# Editing an antibody Fv against an ABM domain-containing protein

The target is an ABM domain-containing protein, and the binder is an antibody Fv made of VH and VL chains.

Target sequence: MLLIIGTIRLPPDRLDEARPVMERMVRASRAEDGCLEYSYAQDVLDPGLIRITEVWRARPALDAHFRSPHLADWRASWPGLGIGERNLVLYEAGEAMPT

Starting design: VH: EVQLVESGGGLVQPGGSLRLSCAASGFTLSHFDMNWVRQAPGKGLEWVGEITAKFWDYTTHYAESVKGRFTISRDDSKNSLYLQMNSLKTEDTAVYYCARLPSDYIVVVGPNGNKSPWGQGTTVTVSS VL: DIVMTQTPLSLSVTPGQPASISCKSSQSVESPLYFAAINWVLQKPGQSPQRLIYEGYLRDSGVPDRFSGSGSGTDFTLKISRVEAEDVGVYYCMQFLEDTTFGQGTKLEIK

Predicted complex (target, then binder):
């Protein structure tokens, strides 16, 4: 499995404007074949920090995601929403184990 | 802290060979595309080439001016990047930098991955 | 190859005044992964290059907010709202959509 974990910074007063755009991105990504998890969450201690969690089955699924029209649309919206400071980390992980 | 340190520069005659090294610290080299960039005396920056991260199967790309003469390699076990320069010409005289630059649209960054470090550079002089 | 053309190649600016540097690519540098596949790099006198602006508009960590990047498609601009003495150096735009190419550089000096 491939994990993407990280953050983007969004001005807190732009969150209501950004929410429908983020919702479209998350819904479209969750519908992709090979997407096992796709989530955006606001940090409870830092209202300008959006935490991103993605889980992908394998590299072909992630490659298809990187070429998707909804990712392009999402990235094109960033300057208008004031989104800055992107920090994402890719991990290679084994099978999920229940706890 | 993230660092890149070049070494191996020097004086070489035209037609000669030289191997540059770039030691990385503070990050795992295999996670990132790596680049060589050069700057001739009094001139601007010129991209030399890249080697992609492990995720992208270590493919290489070169500027037309160095294709067939220069080879980029990496040894991820030593956290090191290399530039083998063969058939050197006087126009290859420059300061050579290793740098972590983005390449193409398929970049997912690791820890400290939003940084774009450059080394201090190493000088190569090609003259008779 | 994507050619990056900077204008002007040299600027002389009075401290506190604005500066603007244009970068034009020979073809679009829009990308599905980035807002734009273009960065701005500064080389201060006697130093290695350092990134200022990435992906067309994002400021790097520690870069003052007087620096801003804008533009789309083939036309990009770096603006400095109030030039300070520490801003001297050579500014390069670079594209990373198709390999990497740099503009010629714009030398910024203080009057």
């Amino acid at each position: 499995m491939l994990l993407i974990i990280g953050t983007i910074r969004l001005p807190p007063d732009r969150l209501d404007e950004a929410r429908p755009v983020m919702e479209r991105m998350v819904r479209a990504s969750r519908a992709e074949d090979g997407c096992l998890e796709y989530s955006y969450a606001q940090d409870v201690l830092d209202p300008g920090l959006i935490r991103i969690t993605e889980v992908w089955r394998a590299r072909p699924a992630l490659d298809a995601h990187f070429r998707s029209p909804h990712l392009a649309d999402w990235r094109a919206s960033w300057p208008g929403l004031g989104i800055g400071e992107r920090n994402l980390v890719l991990y290679e992980a084994g099978e999920a184990m229940p706890t | 802290e993230v660092q890149l340190v070049e070494s191996g520069g020097g004086l070489v005659q035209p037609g000669g060979s030289l191997r540059l090294s770039c030691a990385a610290s503070g990050f795992t080299l295999s996670h990132f595309d790596m680049n060589w960039v050069r700057q001739a005396p009094g001139k601007g920056l010129e991209w030399v080439g890249e080697i992609t991260a492990k995720f992208w199967d270590y493919t290489t790309h070169y500027a037309e001016s160095v294709k067939g003469r220069f080879t980029i390699s990496r040894d991820d076990s030593k956290n090191s990047l290399y530039l083998q320069m063969n058939s050197l010409k006087t126009e290859d005289t420059a300061v050579y930098y290793c740098a972590r630059l983005p390449s193409d649209y398929i970049v997912v960054v690791g820890p400290n991955g939003n940084k774009s470090p450059w080394g201090q550079g190493t000088t190569v002089t090609v003259s008779s | 190859d994507i050619v990056m053309t900077q204008t002007p190649l040299s600027l002389s600016v009075t401290p506190g005044q604005p500066a603007s540097i244009s970068c034009k690519s020979s073809q679009s540098v829009e990308s599905p992964l980035y807002f734009a596949a273009i960065n701005w790099v500064l080389q201060k006198p006697g130093q290695s290059p350092q990134r200022l602006i990435y992906e067309g508009y994002l400021r790097d960590s520690g870069v003052p907010d007087r620096f801003s990047g804008s533009g789309s498609g083939t036309d990009f601009t770096l603006k400095i709202s109030r030039v300070e003495a520490e801003d001297v150096g050579v500014y390069y735009c670079m594209q990373f959509l198709e390999d990497t190419t740099f503009g010629q550089g714009t030398k910024l000096e203080i009057k």

The target's site spans helical residues, including Arg59, Phe66, Trp78 and Pro79, and a strand running from Gly84 to Tyr91. It mixes hydrophobic surface with charged side chains.

Binder residues always carry VH or VL; all others belong to the target. Numbering is sequential along each chain and follows no antibody scheme. All structures and binding effects here are computed predictions, not experimental measurements.

## Design 1

VL Glu30, in CDR-L1, has no stable contact with the target. What happens to predicted binding in the VL p.Glu30Arg variant?

Result: It likely stays put. Arginine finds no lasting partner either, which may explain why reversing the charge matters so little. The start remains the running best.

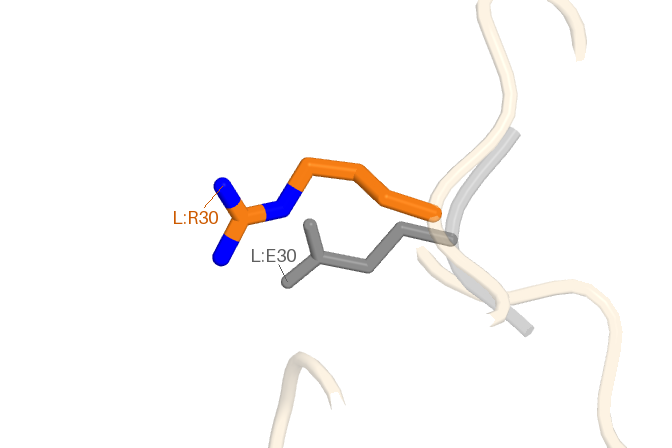
VL p.Glu30Arg, with the old side chain gray and the new one orange; target residues, blue in close-ups, are too distant to appear. These views use one predicted model apiece and draw its polar contacts as dashes; the description keeps to bonds found in a majority of the models.

## Design 2

VL Leu58, in CDR-L2, rests against target Gly84. Is predicted binding diminished in the VL p.Leu58Asn variant?

Result: Yes, diminished, and the edit is dropped. The variant has no reliable modelled pose. Glycine leaves its backbone exposed, and leucine plausibly covers that flat patch better than a polar amide does.

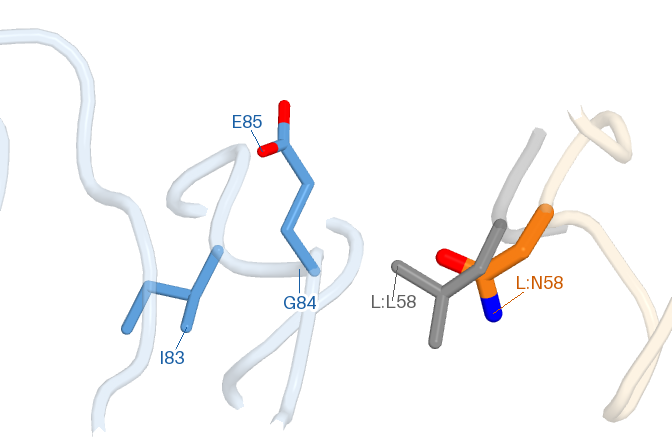
VL p.Leu58Asn beside target Ile83, Gly84 and Glu85.

## Design 3

VL Tyr57 lies against target Trp78 and Pro79 and hydrogen-bonds to the Ile83 backbone. If we introduce VL p.Tyr57Leu, should we expect the binder to improve?

Result: No, expect a decline, so tyrosine stays. The new contacts are uncertain, but leucine has neither a flat ring to lay against these residues nor a hydroxyl for the hydrogen bond. Either loss could matter.

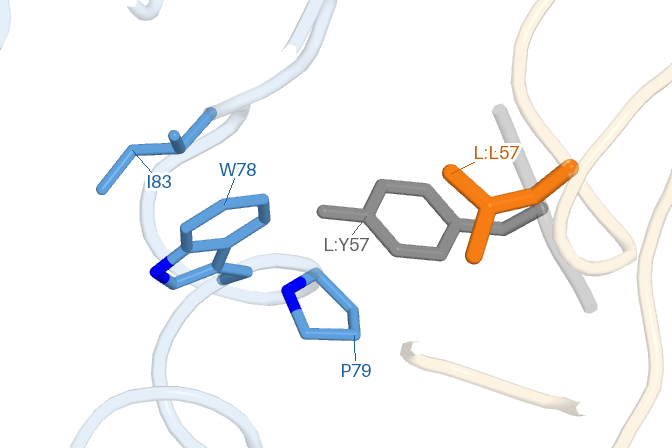
VL p.Tyr57Leu with target Trp78, Pro79 and Ile83.

## Design 4

VH Asp57, in CDR-H2, forms a salt bridge with target Arg59. Does VH p.Asp57Asn help or hurt predicted binding?

Result: It helps, and this becomes the running best. Asparagine holds no steady contact, and the pose shifts. VH Phe55 trades target Leu2 for Glu92, VL Pro32 gains a backbone hydrogen bond to Arg75, and VH Ile106 leaves Phe66. Giving up the salt bridge may let the Fv settle more favorably overall.

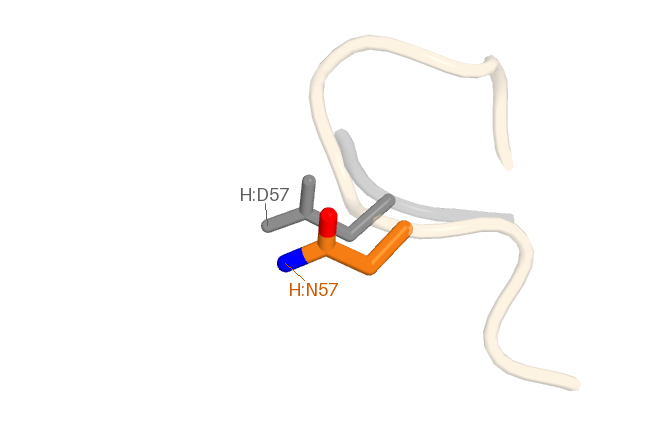
VH p.Asp57Asn, with the old binder laid onto the new pose and no target residue near enough to draw.

## Design 5

VH Phe55 now touches target Leu90 and Glu92. Should I expect VH p.Phe55Tyr to boost binding?

Result: No, expect a decline; phenylalanine stays. Tyrosine contacts Arg59 and Leu90, makes a backbone hydrogen bond to Arg59 and also hydrogen-bonds to Asp63. VH Val107 reaches Phe66, but VL Pro32 loses its bond to Arg75. The gains may not repay that loss and the cost of stripping water from a hydroxyl.

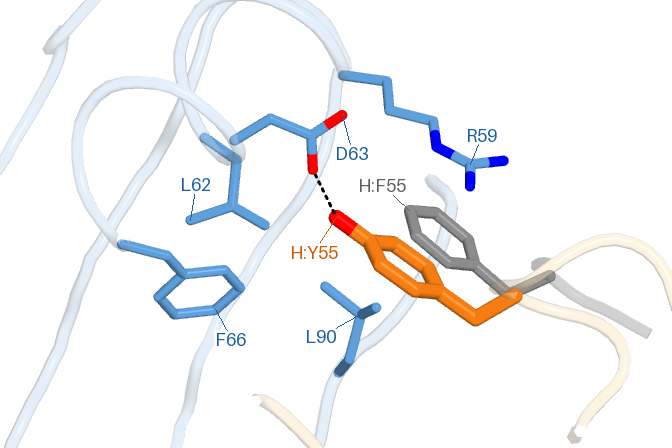
VH p.Phe55Tyr near target Arg59, Asp63 and Leu90, with the old binder laid onto the new pose.

## Design 6

VH Val108, in CDR-H3, only grazes target Leu88 and Val89. What happens to predicted binding in the VH p.Val108Ala variant?

Result: It likely goes down, and the running best stands. No dependable pose emerges, and such faint original contacts do not explain the decline.

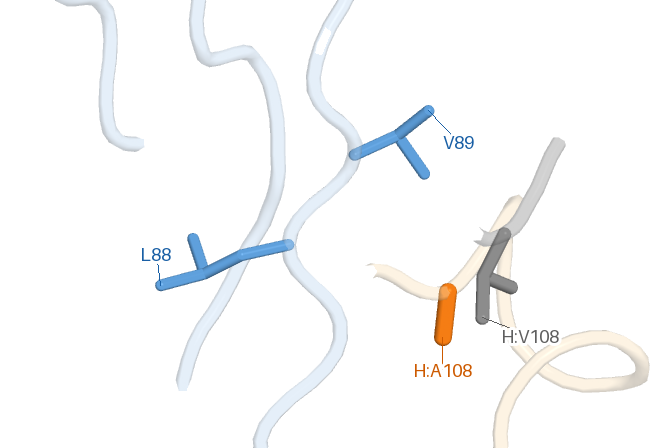
VH p.Val108Ala beside target Leu88 and Val89.

## Design 7

VL Pro32 touches target Phe66 and makes a backbone hydrogen bond to Arg75, while VL Leu58 covers Gly84. Is predicted binding diminished in the VL p.Pro32Ala/VL p.Leu58Tyr variant?

Result: Yes, greatly, and neither edit is kept. The pose is uncertain. Alanine could loosen a loop that proline stiffens, or tyrosine could crowd the strand, but their effects cannot be separated.

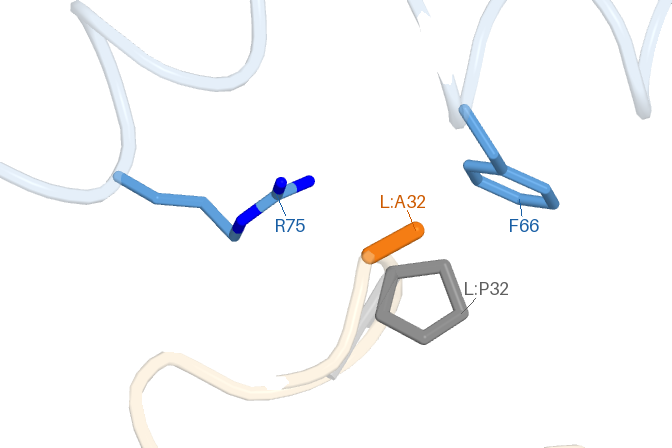
VL p.Pro32Ala near target Phe66 and Arg75, with the variant laid onto the earlier pose.

## Design 8

VH Val108 skims target Leu88 and Val89, VL Glu30 has no steady partner, and VL Phe35 meets Pro79. If we introduce VH p.Val108Ala/VL p.Glu30Arg/VL p.Phe35Val, should we expect the binder to improve?

Result: Yes, improvement is expected, and all three edits enter the running best. VL Arg30 forms a salt bridge with Asp73, VL Val35 touches Trp78 and Pro79, and VH Ala108 still skims the strand. VH Tyr105 and VH Ile106 gain Phe66, and VL Pro32 gains Leu71, while VH Phe55 loses Glu92.

Alone, the alanine was unfavorable and the arginine, in the starting design, neutral. The compact valine may let CDR-L1 sit closer to the helix, although no design isolates it.

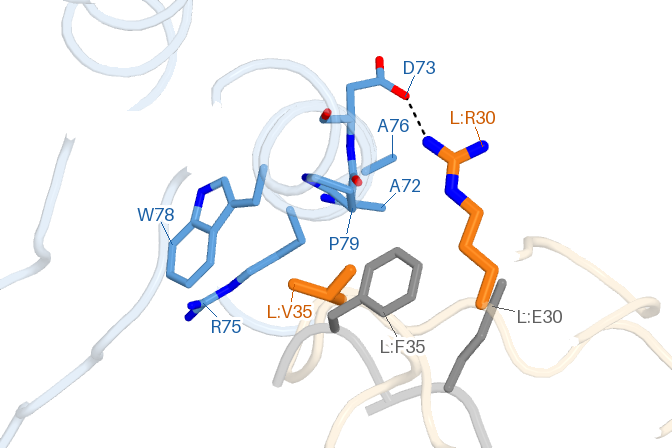
VL p.Phe35Val/VL p.Glu30Arg with target residues including Asp73, Trp78 and Pro79.

## Design 9

VH Ala108 lightly brushes target Leu88 and Val89, and VL Glu55 forms a salt bridge with Arg86. Does VH p.Ala108Met/VL p.Glu55Tyr help or hurt predicted binding?

Result: It hurts badly, and both edits are dropped. There is no trustworthy pose. Tyrosine cannot supply the negative charge that complements Arg86, and methionine may be too long beside the strand; either could contribute.

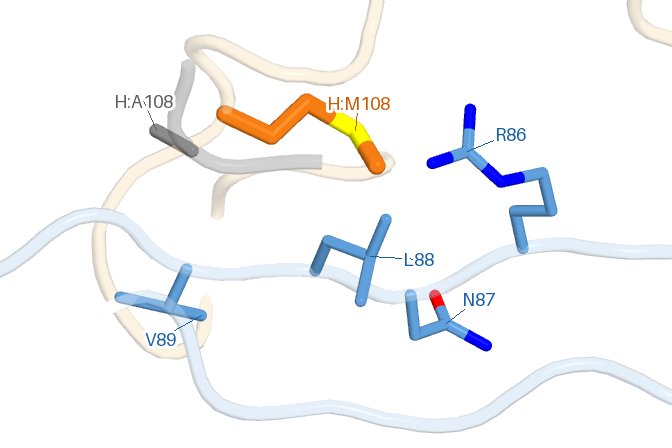
VH p.Ala108Met alongside target Arg86, Asn87, Leu88 and Val89.

## Design 10

VH Ala108 makes only glancing contact with target Leu88 and Val89, as does VH Pro111 with Asn87, and VL Tyr34 with Arg75 and Arg86. Should I expect VH p.Ala108Val/VH p.Pro111His/VL p.Tyr34Asp to boost binding?

Result: No, expect a steep decline; the running best is unchanged. The variant cannot be placed reliably. Valine served at VH position 108 earlier, so the lost proline or tyrosine is more suspect, perhaps through a change in loop shape.

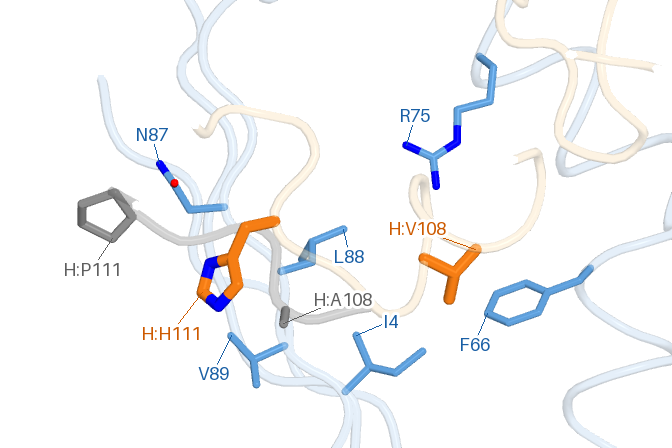
VH p.Ala108Val/VH p.Pro111His near target Asn87, Leu88 and Val89, with the variant laid onto the earlier pose.

## Design 11

VH Tyr105 leans on target Phe66, and VL Arg30 pairs with Asp73. What happens to predicted binding in the VH p.Tyr105Glu/VL p.Arg30Val variant?

Result: It likely stays about level, and the edits are not carried forward. Neither new residue keeps a stable contact. VL Tyr57 adds packing against Ile83, while VL Pro32 leaves Phe66. The lost ring contact and salt bridge seem either dispensable or offset by other changes.

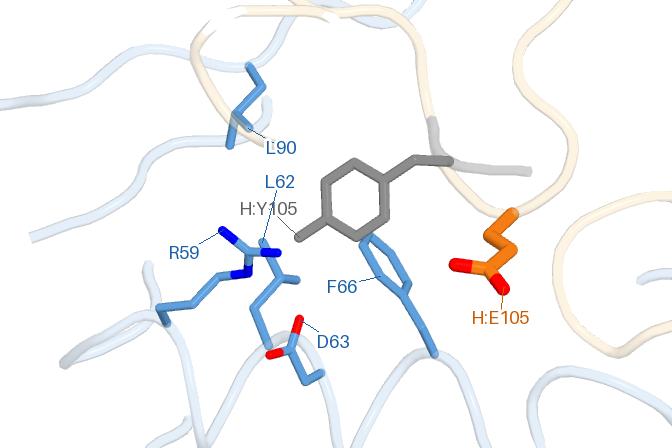
VH p.Tyr105Glu with target residues including Arg59, Asp63 and Phe66.

## Design 12

VH Ala53 has no lasting target contact, and VL Tyr34 just brushes Arg75 and Arg86. VL Tyr57 meets Trp78 and Pro79 and bonds to the Ile83 backbone. Is predicted binding diminished in the VH p.Ala53Asn/VL p.Tyr34Trp/VL p.Tyr57Phe variant?

Result: Yes, sharply, so none is kept. The pose is unresolved. Phenylalanine retains the ring but lacks the hydroxyl, suggesting that the bond to Ile83 matters, though either accompanying edit could also be responsible.

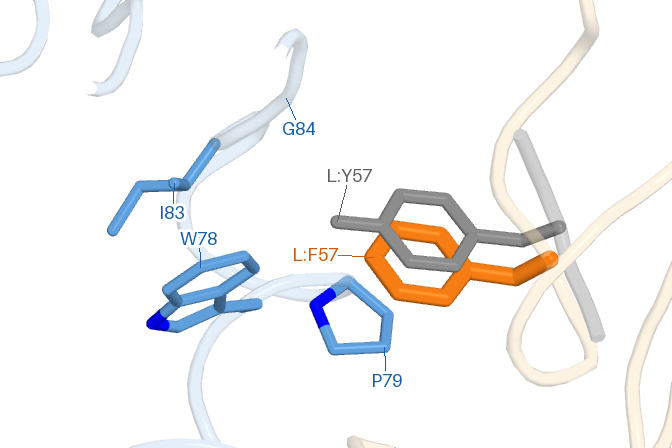
VL p.Tyr57Phe with target Trp78, Pro79, Ile83 and Gly84.

## Design 13

VL Pro32 nestles among target Phe66, Arg67, Leu71 and Ala72, with a backbone hydrogen bond to Arg75. If we introduce VL p.Pro32Phe, should we expect the binder to improve?

Result: No, expect a large decline; proline stays. Phenylalanine still touches Phe66, Arg67 and Ala72, and VH Phe55 regains Glu92, but the Leu71 contact and Arg75 bond disappear. Proline's small, rigid ring probably both fits this spot and orients the backbone for bonding.

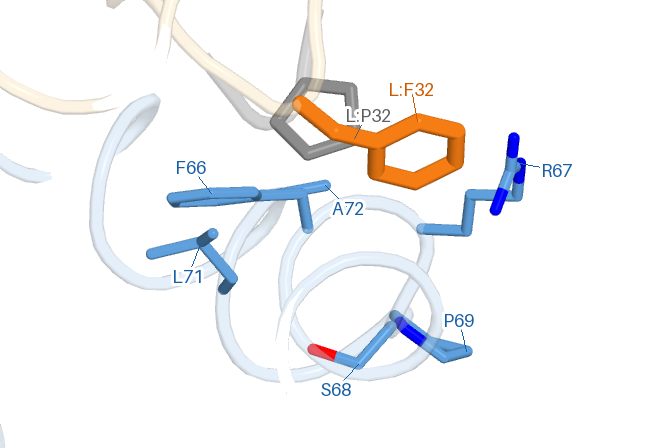
VL p.Pro32Phe among target residues including Phe66, Arg67, Leu71 and Ala72.

## Design 14

VH Tyr105, in CDR-H3, sits against target Phe66. Does VH p.Tyr105Ile help or hurt predicted binding?

Result: It helps, giving a new running best. Isoleucine lies against Arg86, VH Phe55 gains Phe66, and VL Pro32 loses it. A smaller hydrophobic side chain may suit the nonpolar part of arginine while leaving neighboring loops room to adjust.

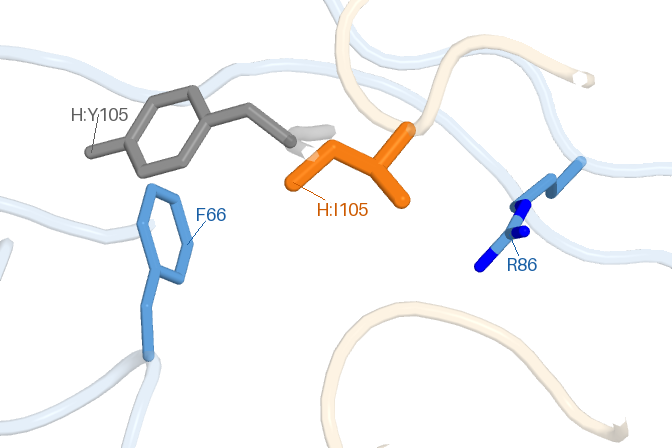
VH p.Tyr105Ile with target Phe66 and Arg86, the old binder laid onto the new pose.

## Design 15

VH Trp56 contacts target Phe66, VL Val35 meets Trp78 and Pro79, and VL Glu55 pairs with Arg86. Should I expect VH p.Trp56Ile/VL p.Val35Leu/VL p.Glu55Trp to boost binding?

Result: No, expect a severe decline, and the edits are discarded. No pose is convincing. As in design 9, the acidic partner of Arg86 is removed, a plausible shared cause, but two packing residues change as well.

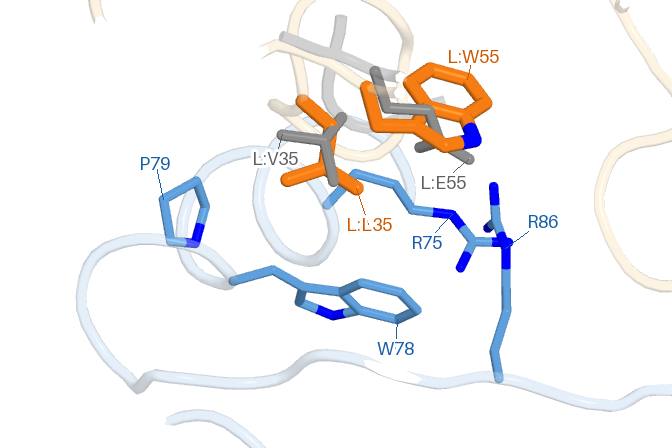
VL p.Val35Leu/VL p.Glu55Trp near target Arg75, Trp78, Pro79 and Arg86, with the variant laid onto the earlier pose.

## Design 16

Neither VL Val29, in CDR-L1, nor VL Glu98, in CDR-L3, steadily touches the target. What happens to predicted binding in the VL p.Val29Leu/VL p.Glu98Lys variant?

Result: It likely goes up, and both edits join the running best. Neither new residue makes a stable target contact, though VL Pro32 regains Phe66. An indirect effect on loop position or charge is possible, but the contacts do not show which edit matters.

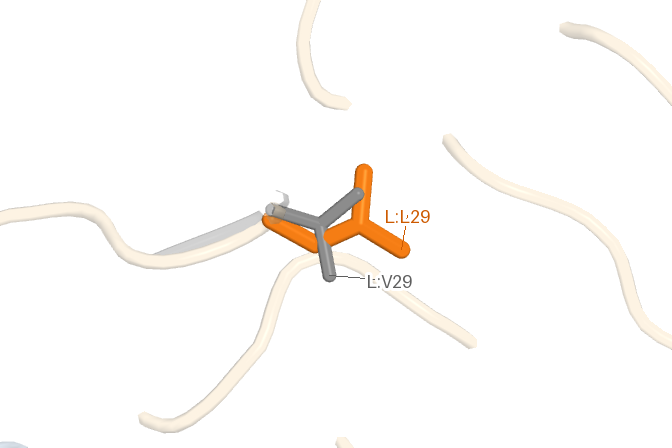
VL p.Val29Leu, with no target residue close enough to draw.

## Design 17

VH Ile106 packs against target Ile4, Val89 and Leu90, and VH Val107 shares a backbone-to-backbone hydrogen bond with Leu88. VL Leu33 touches Phe66 and makes a backbone hydrogen bond to Arg86. Is predicted binding diminished in the VH p.Ile106Leu/VH p.Val107Tyr/VL p.Leu33Phe variant?

Result: Yes, greatly, and the running best stands. VH Leu106 moves to Phe66, VH Tyr107 only grazes Leu88 and Leu90, and VL Phe33 keeps Phe66. Both hydrogen bonds vanish, VH Ile105 loses a contact it had with Phe66, and VL Pro32 leaves Arg67. Together, altered branching and added bulk probably pull CDR-H3 off the strand.

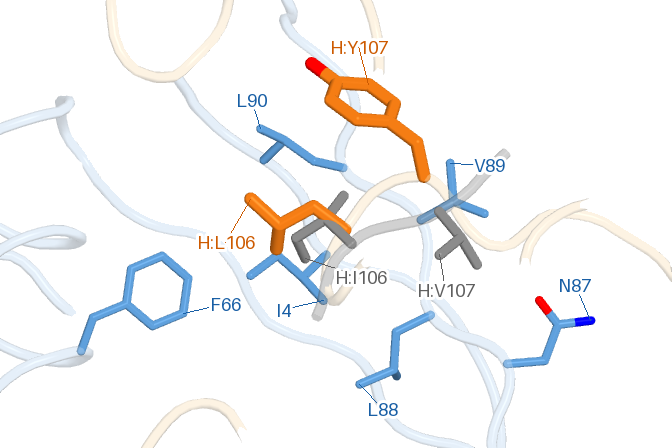
VH p.Ile106Leu/VH p.Val107Tyr with target Ile4, Phe66 and Asn87 through Leu90.

## What does this target want from a binder?

Design 16 is the overall best, with predicted binding far better than the start. It carries VH p.Asp57Asn/p.Tyr105Ile/p.Val108Ala and VL p.Val29Leu/p.Glu30Arg/p.Phe35Val/p.Glu98Lys.

Final design: VH: EVQLVESGGGLVQPGGSLRLSCAASGFTLSHFDMNWVRQAPGKGLEWVGEITAKFWNYTTHYAESVKGRFTISRDDSKNSLYLQMNSLKTEDTAVYYCARLPSDIIVAVGPNGNKSPWGQGTTVTVSS VL: DIVMTQTPLSLSVTPGQPASISCKSSQSLRSPLYVAAINWVLQKPGQSPQRLIYEGYLRDSGVPDRFSGSGSGTDFTLKISRVEAEDVGVYYCMQFLKDTTFGQGTKLEIK

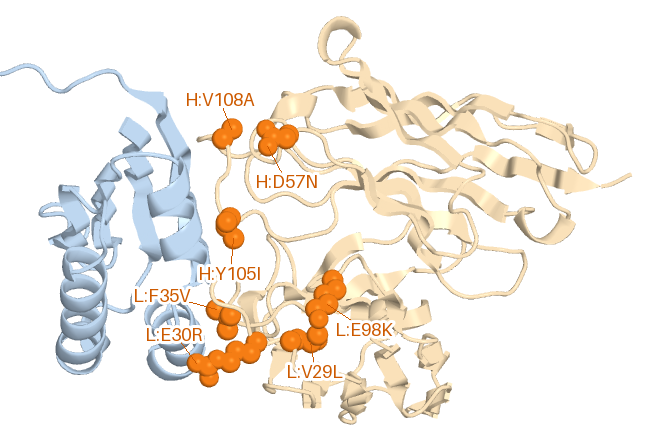
The whole final complex, with the target pale blue, the binder pale orange and side chains that differ from the start as orange spheres.

The predictions favor hydrophobic cover around target Phe66, supplied in the final model by VH Phe55, VH Trp56, VH Ile105, VL Pro32 and VL Leu33. Along the strand, they favor branched aliphatic residues: VH Ile106 meets Ile4, Val89 and Leu90, VH Val109 meets Val89, and VH Val107 pairs its backbone with Leu88.

On the helical surface, they favor compact residues, with VL Pro32 bonding to Arg75 and VL Val35 against Trp78 and Pro79. Nearby, they favor the ring and hydroxyl of VL Tyr57, nonpolar VL Leu58 over Gly84, and probably acidic VL Glu55 opposite Arg86. Other salt bridges look less important: VL Arg30's pairing with Asp73 appears dispensable, and neutral asparagine is preferred to aspartate at VH position 57.

Single edits argue against a bulky aromatic at VL position 32, leucine at VL position 57, a polar amide at VL position 58 and an added hydroxyl on VH Phe55. Combined edits argue, less specifically, against replacing VL Glu55 with an aromatic or adding bulk where CDR-H3 follows the target strand.